User: I have a 75-residue minibinder against the GxxExxY protein.

Target: MSEEEKLYSEIEEWLHKYLCDKYSGYAVETTYETSKRNLDIVLKSKGIECKEAMGLNIKVDIVGILKRGNSFKIVFVEVKDKELTLKDLGQLWGYTQLIDPIESLLISSKGLGRLSHLFNVLKREDLLKFGAKTNKFMQLAKWDKRRECIDYSTLIPKL

Starting design: MSLAEILRRDPAGIEIPEEAFDPDDDDGFADAVTRVAQVLLVRRLKPSLSPEEKEEFKEILIEQDEDDLLEVLEQ

Structure prediction before any mutation:
């Protein structure tokens, strides 16, 4: 198992627990199949039709799926084994603006890099906002490998 | 409006190549989405930068091999 695949597996396990704890009343599934297969195909294999994603070459490292009755919600997690860059932010930001998941997380095993400085100094966390009628923000965090969770002291925006 | 329709309108004005919409091109769509998003983010950030902050941001763009975003910052 590659280090990257091992990292996906560890973060996926955390994500599953996180979503189960946060979203009571939902059936929670997580997967990193979407790191290699298009989002629409993976969702369809699980009985979900996401019209916004149909026919598009969208790959996201880890996806959370919340099901309740006939409704579903999607969570995006992108994982980098390097310090985060503007390119990393742009990719997930673009998918997030267009699919409108309930949560979108950009996680790095090495840290936020220059993005932490830009957001903390420039106070432009508003750039992370998405969703037309909701006050949702993309979140950036470092992975804490020892504790097997995100490092909340690095979280942007702050809680 | 679908993601494809949004991108075909080329909201960043960067001439998105038709390969981005080819279902057999694994990287083209990701590249186009990323590029559009980067341009839009730079444009939204730019008005709030002091001259010193602008110079620091230029250094970051060069360090990250995003030299073509320097034009967006300078517009």
């Amino acid at each position: 198992m590659s280090e990257e695949e091992k990292l996906y597996s560890e973060i996926e396990e955390w994500l599953h627990k996180y979503l189960c704890d946060k979203y009571s009343g939902y059936a929670v599934e997580t997967t990193y199949e979407t790191s290699k297969r298009n989002l629409d195909i993976v969702l369809k294999s699980k009985g979900i039709e996401c019209k916004e994603a149909m026919g598009l070459n969208i790959k996201v490292d880890i996806v959370g799926i919340l099901k309740r009755g006939n409704s579903f919600k999607i969570v995006f997690v992108e994982v980098k084994d390097k310090e985060l860059t503007l390119k990393d932010l742009g990719q997930l930001w673009g998918y997030t603006q267009l699919i409108d998941p309930i949560e979108s997380l950009l996680i790095s095993s090495k840290g936020l890099g220059r993005l932490s400085h830009l957001f903390n100094v420039l106070k432009r966390e508003d750039l992370l906002k998405f969703g037309a009628k909701t006050n949702k923000f993309m979140q950036l965090a470092k992975w804490d490998k020892r504790r097997e969770c995100i490092d909340y002291s690095t979280l942007i925006p702050k809680l | 409006m679908s993601l494809a329709e949004i991108l075909r309108r080329d909201p960043a004005g960067i001439e998105i190549p038709e390969e981005a919409f080819d279902p057999d091109d694994d990287d083209g769509f990701a590249d186009a989405v990323t590029r559009v998003a980067q341009v839009l983010l730079v444009r939204r950030l730019k008005p709030s930068l002091s001259p010193e902050e602008k110079e620091e941001f230029k250094e970051i763009l060069i360090e990250q091999d995003e030299d073509d975003l320097l034009e967006v910052l300078e517009q």

How does it sit?

Expert: Binder helix 2 lies across target Gly90, Trp93, Gly94 and Tyr95, its end reaching Leu122 and Leu127. Helix 1 touches target Leu56 and Leu98, a loop hydrogen-bonds to Asn57, and helix 3 meets Arg114 and His117. These structures, and every shift in binding, come from computation, not experiment.

User: The starting design is our parent. What about glutamine in place of binder Ala37, valine for Leu40, aspartate for Glu53 and threonine for Glu63?

Expert: Ala37 touches target Gly90 and Trp93, Leu40 Trp93, and Glu53 Leu122, while Glu63 salt-bridges Arg114. Predicted affinity is much lower. Gln37 adds target Gly94, but Val40 and Thr63 lose their partners, which may outweigh it.

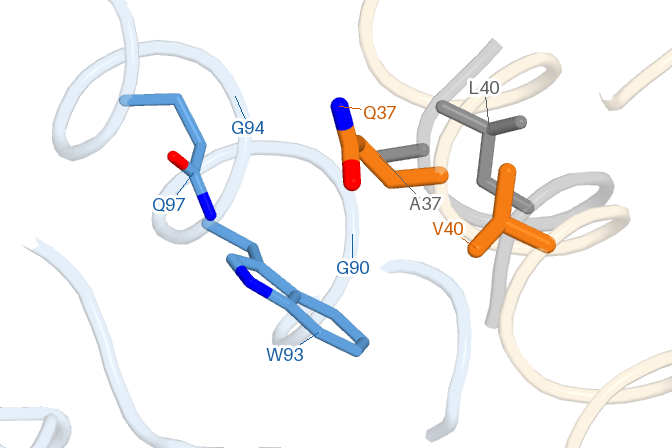
Gln37 and Val40 near target Gly90, Trp93 and Gly94, with old side chains gray, new ones orange and the target blue. Here and below, any dashes link polar atoms that lie close in one sampled model; the text goes by what most predictions agree on, which may be fewer bonds.

User: Valine in place of Leu3, with arginine for Leu61?

Expert: Leu3 rests on target Leu56 and Leu98; Leu61 grazes Leu86. The pair is computed to be strongly unfavorable. Val3 keeps its partners, but helix 3 loses its bonds to target Arg114 and His117, perhaps disturbed by Arg61's charge.

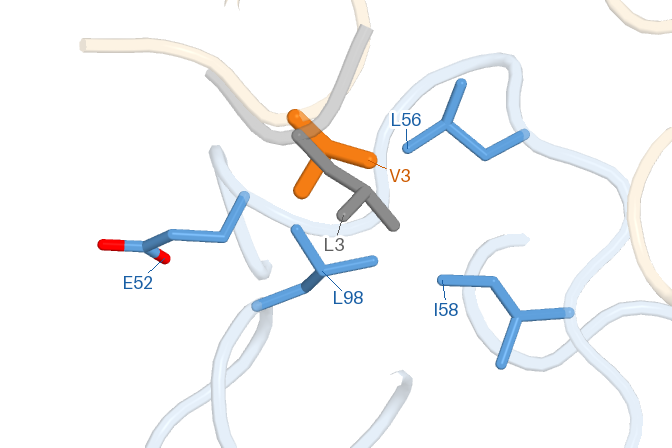
Valine replacing Leu3, near target Leu56 and Leu98.

User: Leucine in place of Phe29, aspartate for Glu53, lysine for Glu63 and phenylalanine for Leu69?

Expert: Phe29 covers target Leu56, Asn57, Ile58 and Tyr95. The glutamates meet Leu122 and Arg114, and Leu69 brushes Leu86. Predicted affinity falls sharply, with no reliable pose. Lys63 might repel target Arg114, but there are no contacts to check.

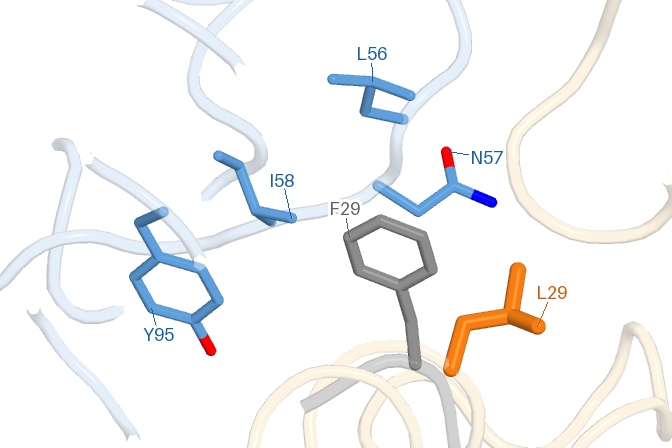
Leucine replacing Phe29, near target Leu56 and Tyr95.

User: Alanine in place of Leu40, and glutamine for Glu56?

Expert: Leu40 touches target Trp93; Glu56 hydrogen-bonds to His117. Predicted affinity is essentially unchanged. Ala40 still reaches the tryptophan and Gln56 keeps the bond, so neither bulk at 40 nor charge at 56 seems essential.

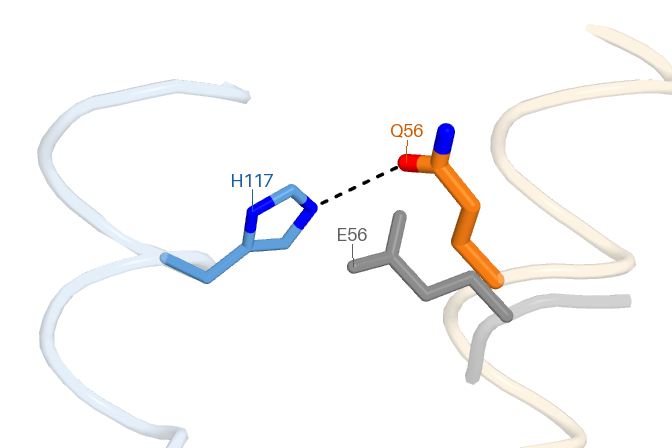
Glutamine replacing Glu56, beside target His117.

User: Aspartate in place of Thr34, methionine for Gln38, isoleucine for Val42 and tryptophan for Ile60?

Expert: Thr34 meets target Lys87 and Gln91, Gln38 skims Leu86, Lys87 and Gly90, Ile60 touches Arg114, and Val42 has no lasting partner. This variant is computed to be very unfavorable. Yet contacts grow, with Trp60 spreading onto target Leu86, Leu115 and Leu118. They don't explain the loss.

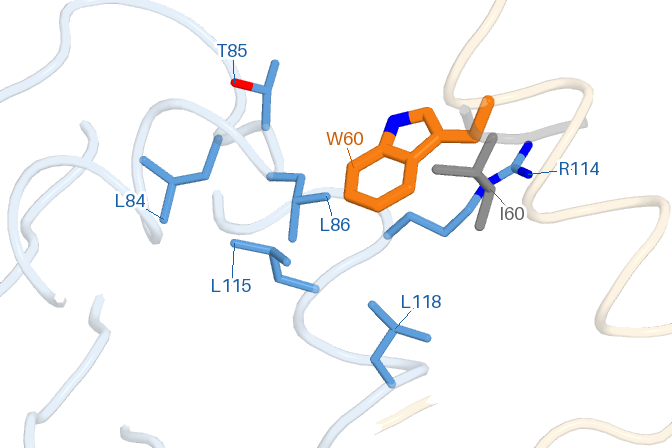
Tryptophan replacing Ile60, near target Leu86, Arg114 and Leu118.

User: Asparagine in place of Gln38, and phenylalanine for Leu49?

Expert: Gln38 makes only glancing contact, and Leu49 leans on target Leu122. Predicted affinity holds steady. Asn38 bonds to target Leu86's backbone while Phe49 hardly reaches Leu122, possibly an even trade.

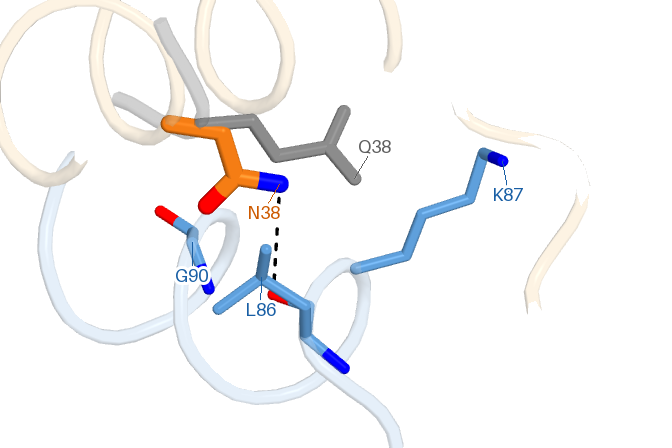
Asparagine replacing Gln38, near target Leu86 and Lys87.

User: Asparagine in place of Asp22, with alanine for Val33?

Expert: Asp22's backbone bonds to target Asn57, and Val33 covers Gly94 and Tyr95. Predicted affinity is far lower. That bond goes, Ala33 loses contact, and Phe29 leaves target Asn57 and Tyr95. Alanine is probably too short to fill the space over the glycine.

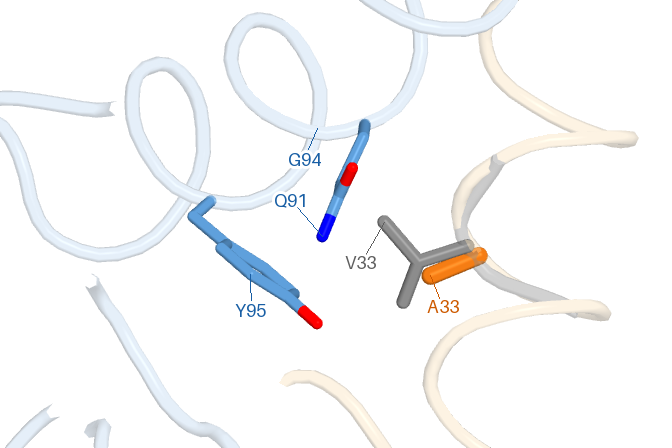
Alanine replacing Val33, near target Gly94 and Tyr95.

User: Leucine in place of Phe29, and isoleucine for Val33?

Expert: Both parent residues touch target Tyr95, with Phe29 also spanning Leu56 to Ile58. The computed effect is about neutral. Leu29 retains only target Leu56, but Ile33 adds Leu98, perhaps compensating.

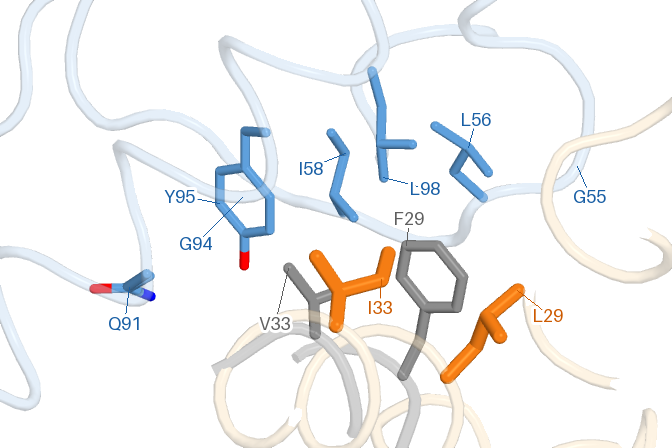
Leu29 and Ile33 near target Leu56, Tyr95 and Leu98.

User: Tryptophan in place of Val42, valine for Arg44, isoleucine for Glu53 and valine for Ile60?

Expert: Arg44 lies against target Trp93 and Leu127 and bonds to Arg124 through backbone. Glu53 touches Leu122, Ile60 Arg114, and Val42 nothing consistently. Predicted affinity is much lower, and the pose is uncertain, leaving the cause open.

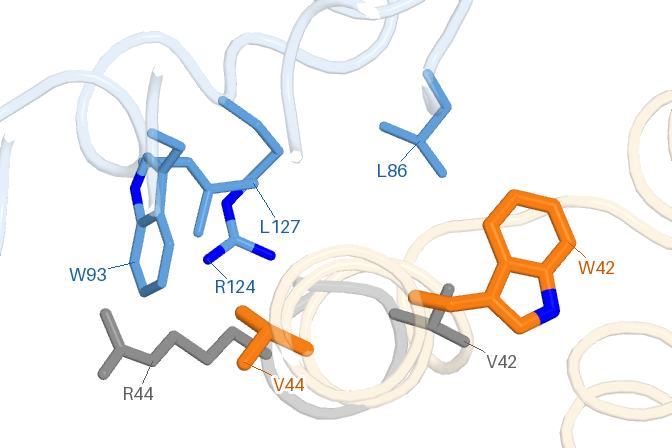
Trp42 and Val44 near target Leu86, Trp93 and Arg124.

User: Histidine in place of both Gln38 and Leu41?

Expert: Gln38 brushes target Leu86; Leu41 sits against Leu89 and Trp93. Predicted affinity barely moves. His41 keeps both partners, and the histidines bond to the backbones of target Leu86 and Leu127, which may offset their polarity.

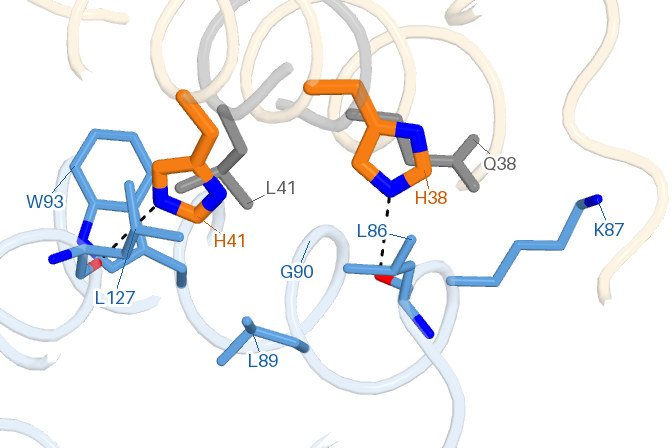
His38 and His41 near target Leu86, Trp93 and Leu127.

User: Tryptophan in place of both Thr34 and Arg44?

Expert: Thr34 faces target Lys87 and Gln91, and Arg44 faces Trp93, Arg124 and Leu127. The pair is computed to be highly unfavorable, without a trustworthy pose. Either large ring might crowd helix 2 off the target.

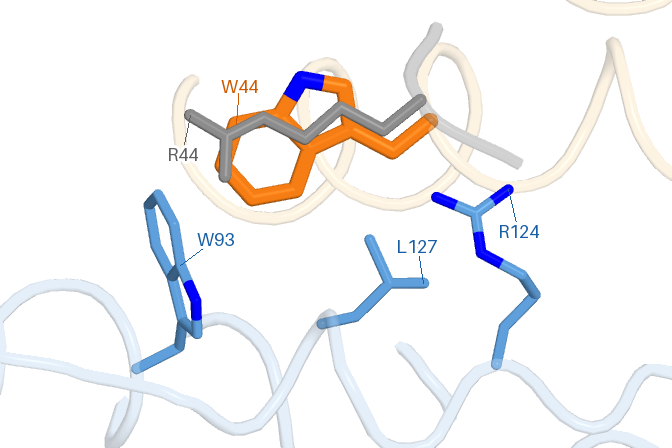
Tryptophan replacing Arg44, near target Trp93, Arg124 and Leu127.

User: Phenylalanine in place of Leu3, asparagine for Asp10, isoleucine for Leu45 and aspartate for Glu56?

Expert: Leu3 touches target Leu56 and Leu98, Leu45 touches Leu122, Arg124 and Leu127, and Glu56 bonds to His117. Asp10 has no stable partner. Predicted affinity is about level. Phe3 and Asp56 make only faint contact, while Ile45 meets target Leu118 and Leu127, plausibly preserving the hydrophobic fit.

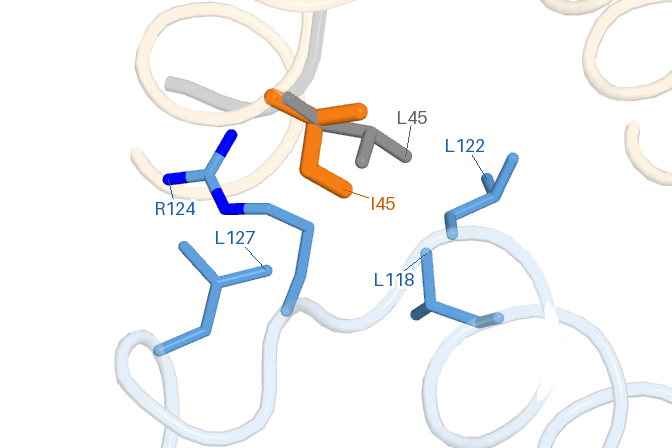
Isoleucine replacing Leu45, near target Leu118, Leu122 and Leu127.

User: Valine in place of Leu41 and Ile60, alanine for Leu45, and isoleucine for Glu63?

Expert: The leucines cover target Leu89, Trp93, Leu122 and Leu127; the other two meet Arg114. Predicted affinity drops steeply. Val41 loses target Leu89, Ala45 loses Leu122, and Ile63 cannot form a salt bridge. Thinner packing and the missing charge may both contribute.

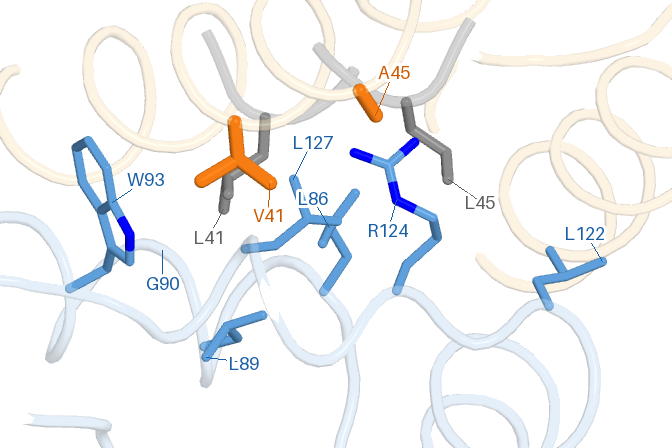
Val41 and Ala45 near target Leu89, Trp93 and Leu127.

User: Tyrosine in place of Phe29, and leucine for Ile60?

Expert: Phe29 spans target Leu56 to Ile58 plus Tyr95; Ile60 touches Arg114. There is little change in predicted affinity. Tyr29 loses target Tyr95 and the loop loses bonds to Asn57, but these similar side chains keep their other partners, which apparently suffices.

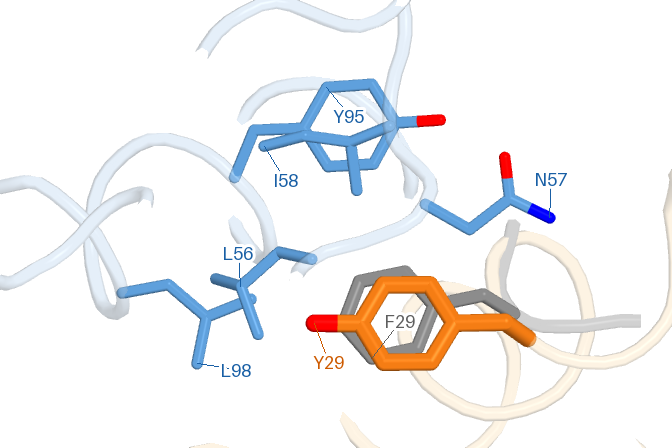
Tyrosine replacing Phe29, near target Asn57, Ile58 and Tyr95.

User: Phenylalanine in place of Glu63, and aspartate for Glu66?

Expert: Glu63 pairs with target Arg114, and Glu66 grazes Lys87. Predicted affinity is lower. Phe63 only skims the arginine and Asp66 loses contact, so the missing salt bridge is a likely cause.

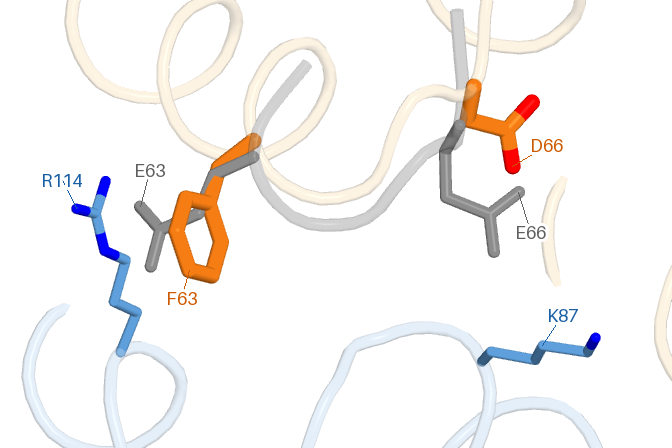
Phe63 and Asp66 near target Arg114 and Lys87.

User: Phenylalanine in place of Leu3, asparagine for Asp25, methionine for Gln38 and alanine for Arg44?

Expert: Leu3 touches target Leu56 and Leu98, Gln38 brushes Leu86 and Lys87, and Arg44 lies on Trp93 and Leu127. Asp25 and Arg44 make backbone bonds to Asn57 and Arg124. Predicted affinity is higher, and this variant becomes the parent. Both bonds survive, Phe3 reaches target Trp93, Gly94, Gln97 and Leu98, and Met38 settles against Leu86 and Lys87. Added hydrophobic burial may help, though Phe3 and Met38 each appeared earlier in variants that brought no gain.

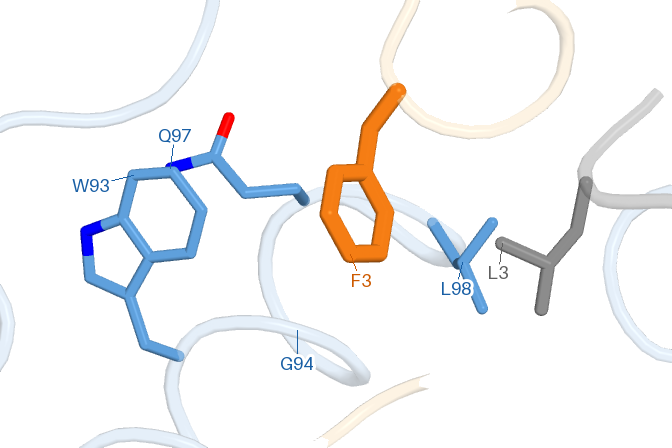
Phenylalanine replacing Leu3 near target Trp93, Gln97 and Leu98, with the old binder overlaid on the new pose.

User: Alanine in place of Asp22, and serine for Asp26?

Expert: Asp22's backbone bonds to target Asn57; Asp26 scarcely touches Lys59 in this parent. The pair is computed to be favorable and is carried forward. Ala22 keeps the bond, which needs no side chain. Ser26 touches target Asn57 and hydrogen-bonds to Lys59, suggesting a small polar residue fits better there.

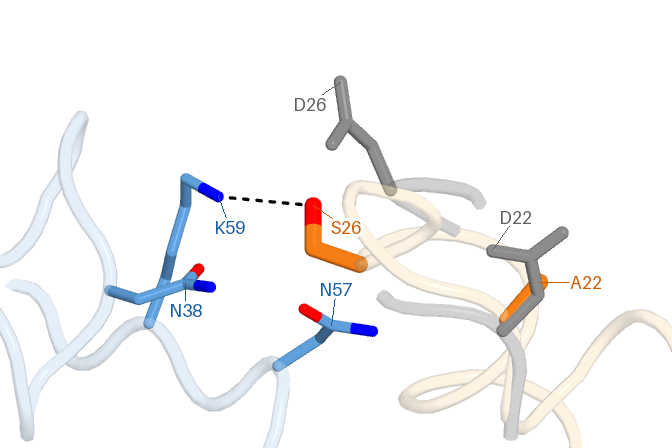
Ala22 and Ser26 near target Asn57 and Lys59.

User: Methionine in place of Phe3, alanine for Ser26, phenylalanine for Leu41 and histidine for Leu45?

Expert: Phe3 covers the patch from target Trp93 to Leu98, and Ser26 bonds to Lys59. Leu41 meets Leu89 and Trp93, and Leu45 meets Leu118, Arg124 and Leu127. Predicted affinity is far lower. Met3 retains only target Leu98 and His45 only Leu127, Ala26 lacks the hydrogen bond, and Phe41 trades Leu89 for Leu127. The losses probably add up.

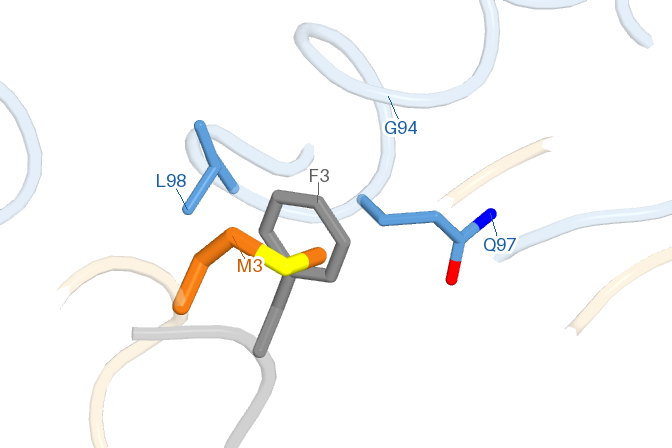
Methionine replacing Phe3 near target Gln97 and Leu98, with the old binder overlaid on the new pose.

User: Asparagine in place of Asp10, and serine for Thr34?

Expert: Asp10 has no lasting contact; Thr34 rests on target Lys87 and Gln91. The variant is computed to be unfavorable. Ser34 bonds to both residues' backbones, but Leu41 leaves target Leu89 and Glu66 loses a salt bridge to Lys87. Threonine's methyl may help seat the helix.

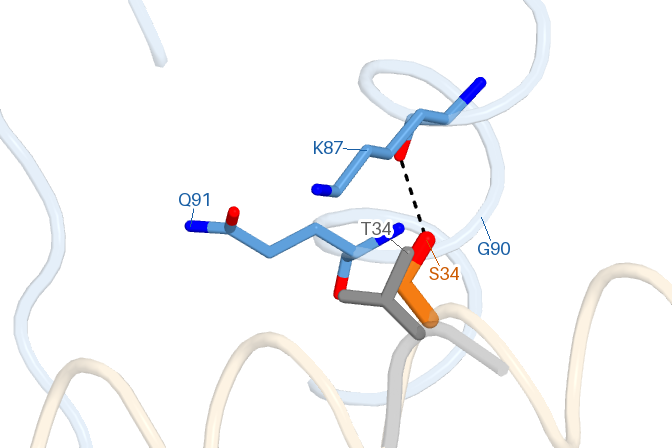
Serine replacing Thr34, near target Lys87 and Gln91.

User: Which design is best overall?

Expert: The one carrying Phe3, Ala22, Asn25, Ser26, Met38 and Ala44. Its modelled interface is confident, and its predicted affinity is much higher than the starting design's.

Final design: MSFAEILRRDPAGIEIPEEAFAPDNSDGFADAVTRVAMVLLVRALKPSLSPEEKEEFKEILIEQDEDDLLEVLEQ

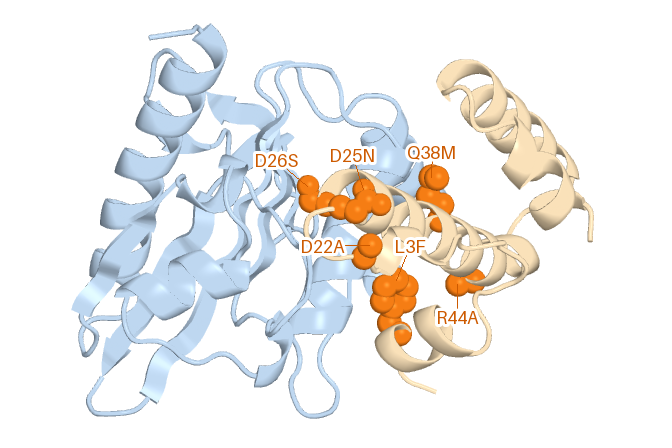
The final complex, with the target pale blue, the binder pale orange and side chains differing from the start as orange spheres.

User: What does this target want from a binder?

Expert: The predictions favor a hydrophobic face over target Gly90, Trp93, Gly94, Tyr95 and the surrounding leucines. On the binder, that means phenylalanine at 3, a large hydrophobe at 29, valine or isoleucine at 33, methionine at 38, leucine at 41 (histidine is tolerated), and leucine or isoleucine at 45.

Around that face, they favor loop backbone bonds to target Asn57, Ser26 for Lys59, Thr34 against Lys87 and Gln91, and Glu63 for Arg114. Alanine suffices at binder positions 22, 40 and 44.

They disfavor shrinking binder residues 33, 41 or 45, replacing Thr34 or Glu63, and putting tryptophan along helices 2 and 3. Since substitutions always come in groups, each preference is an inference.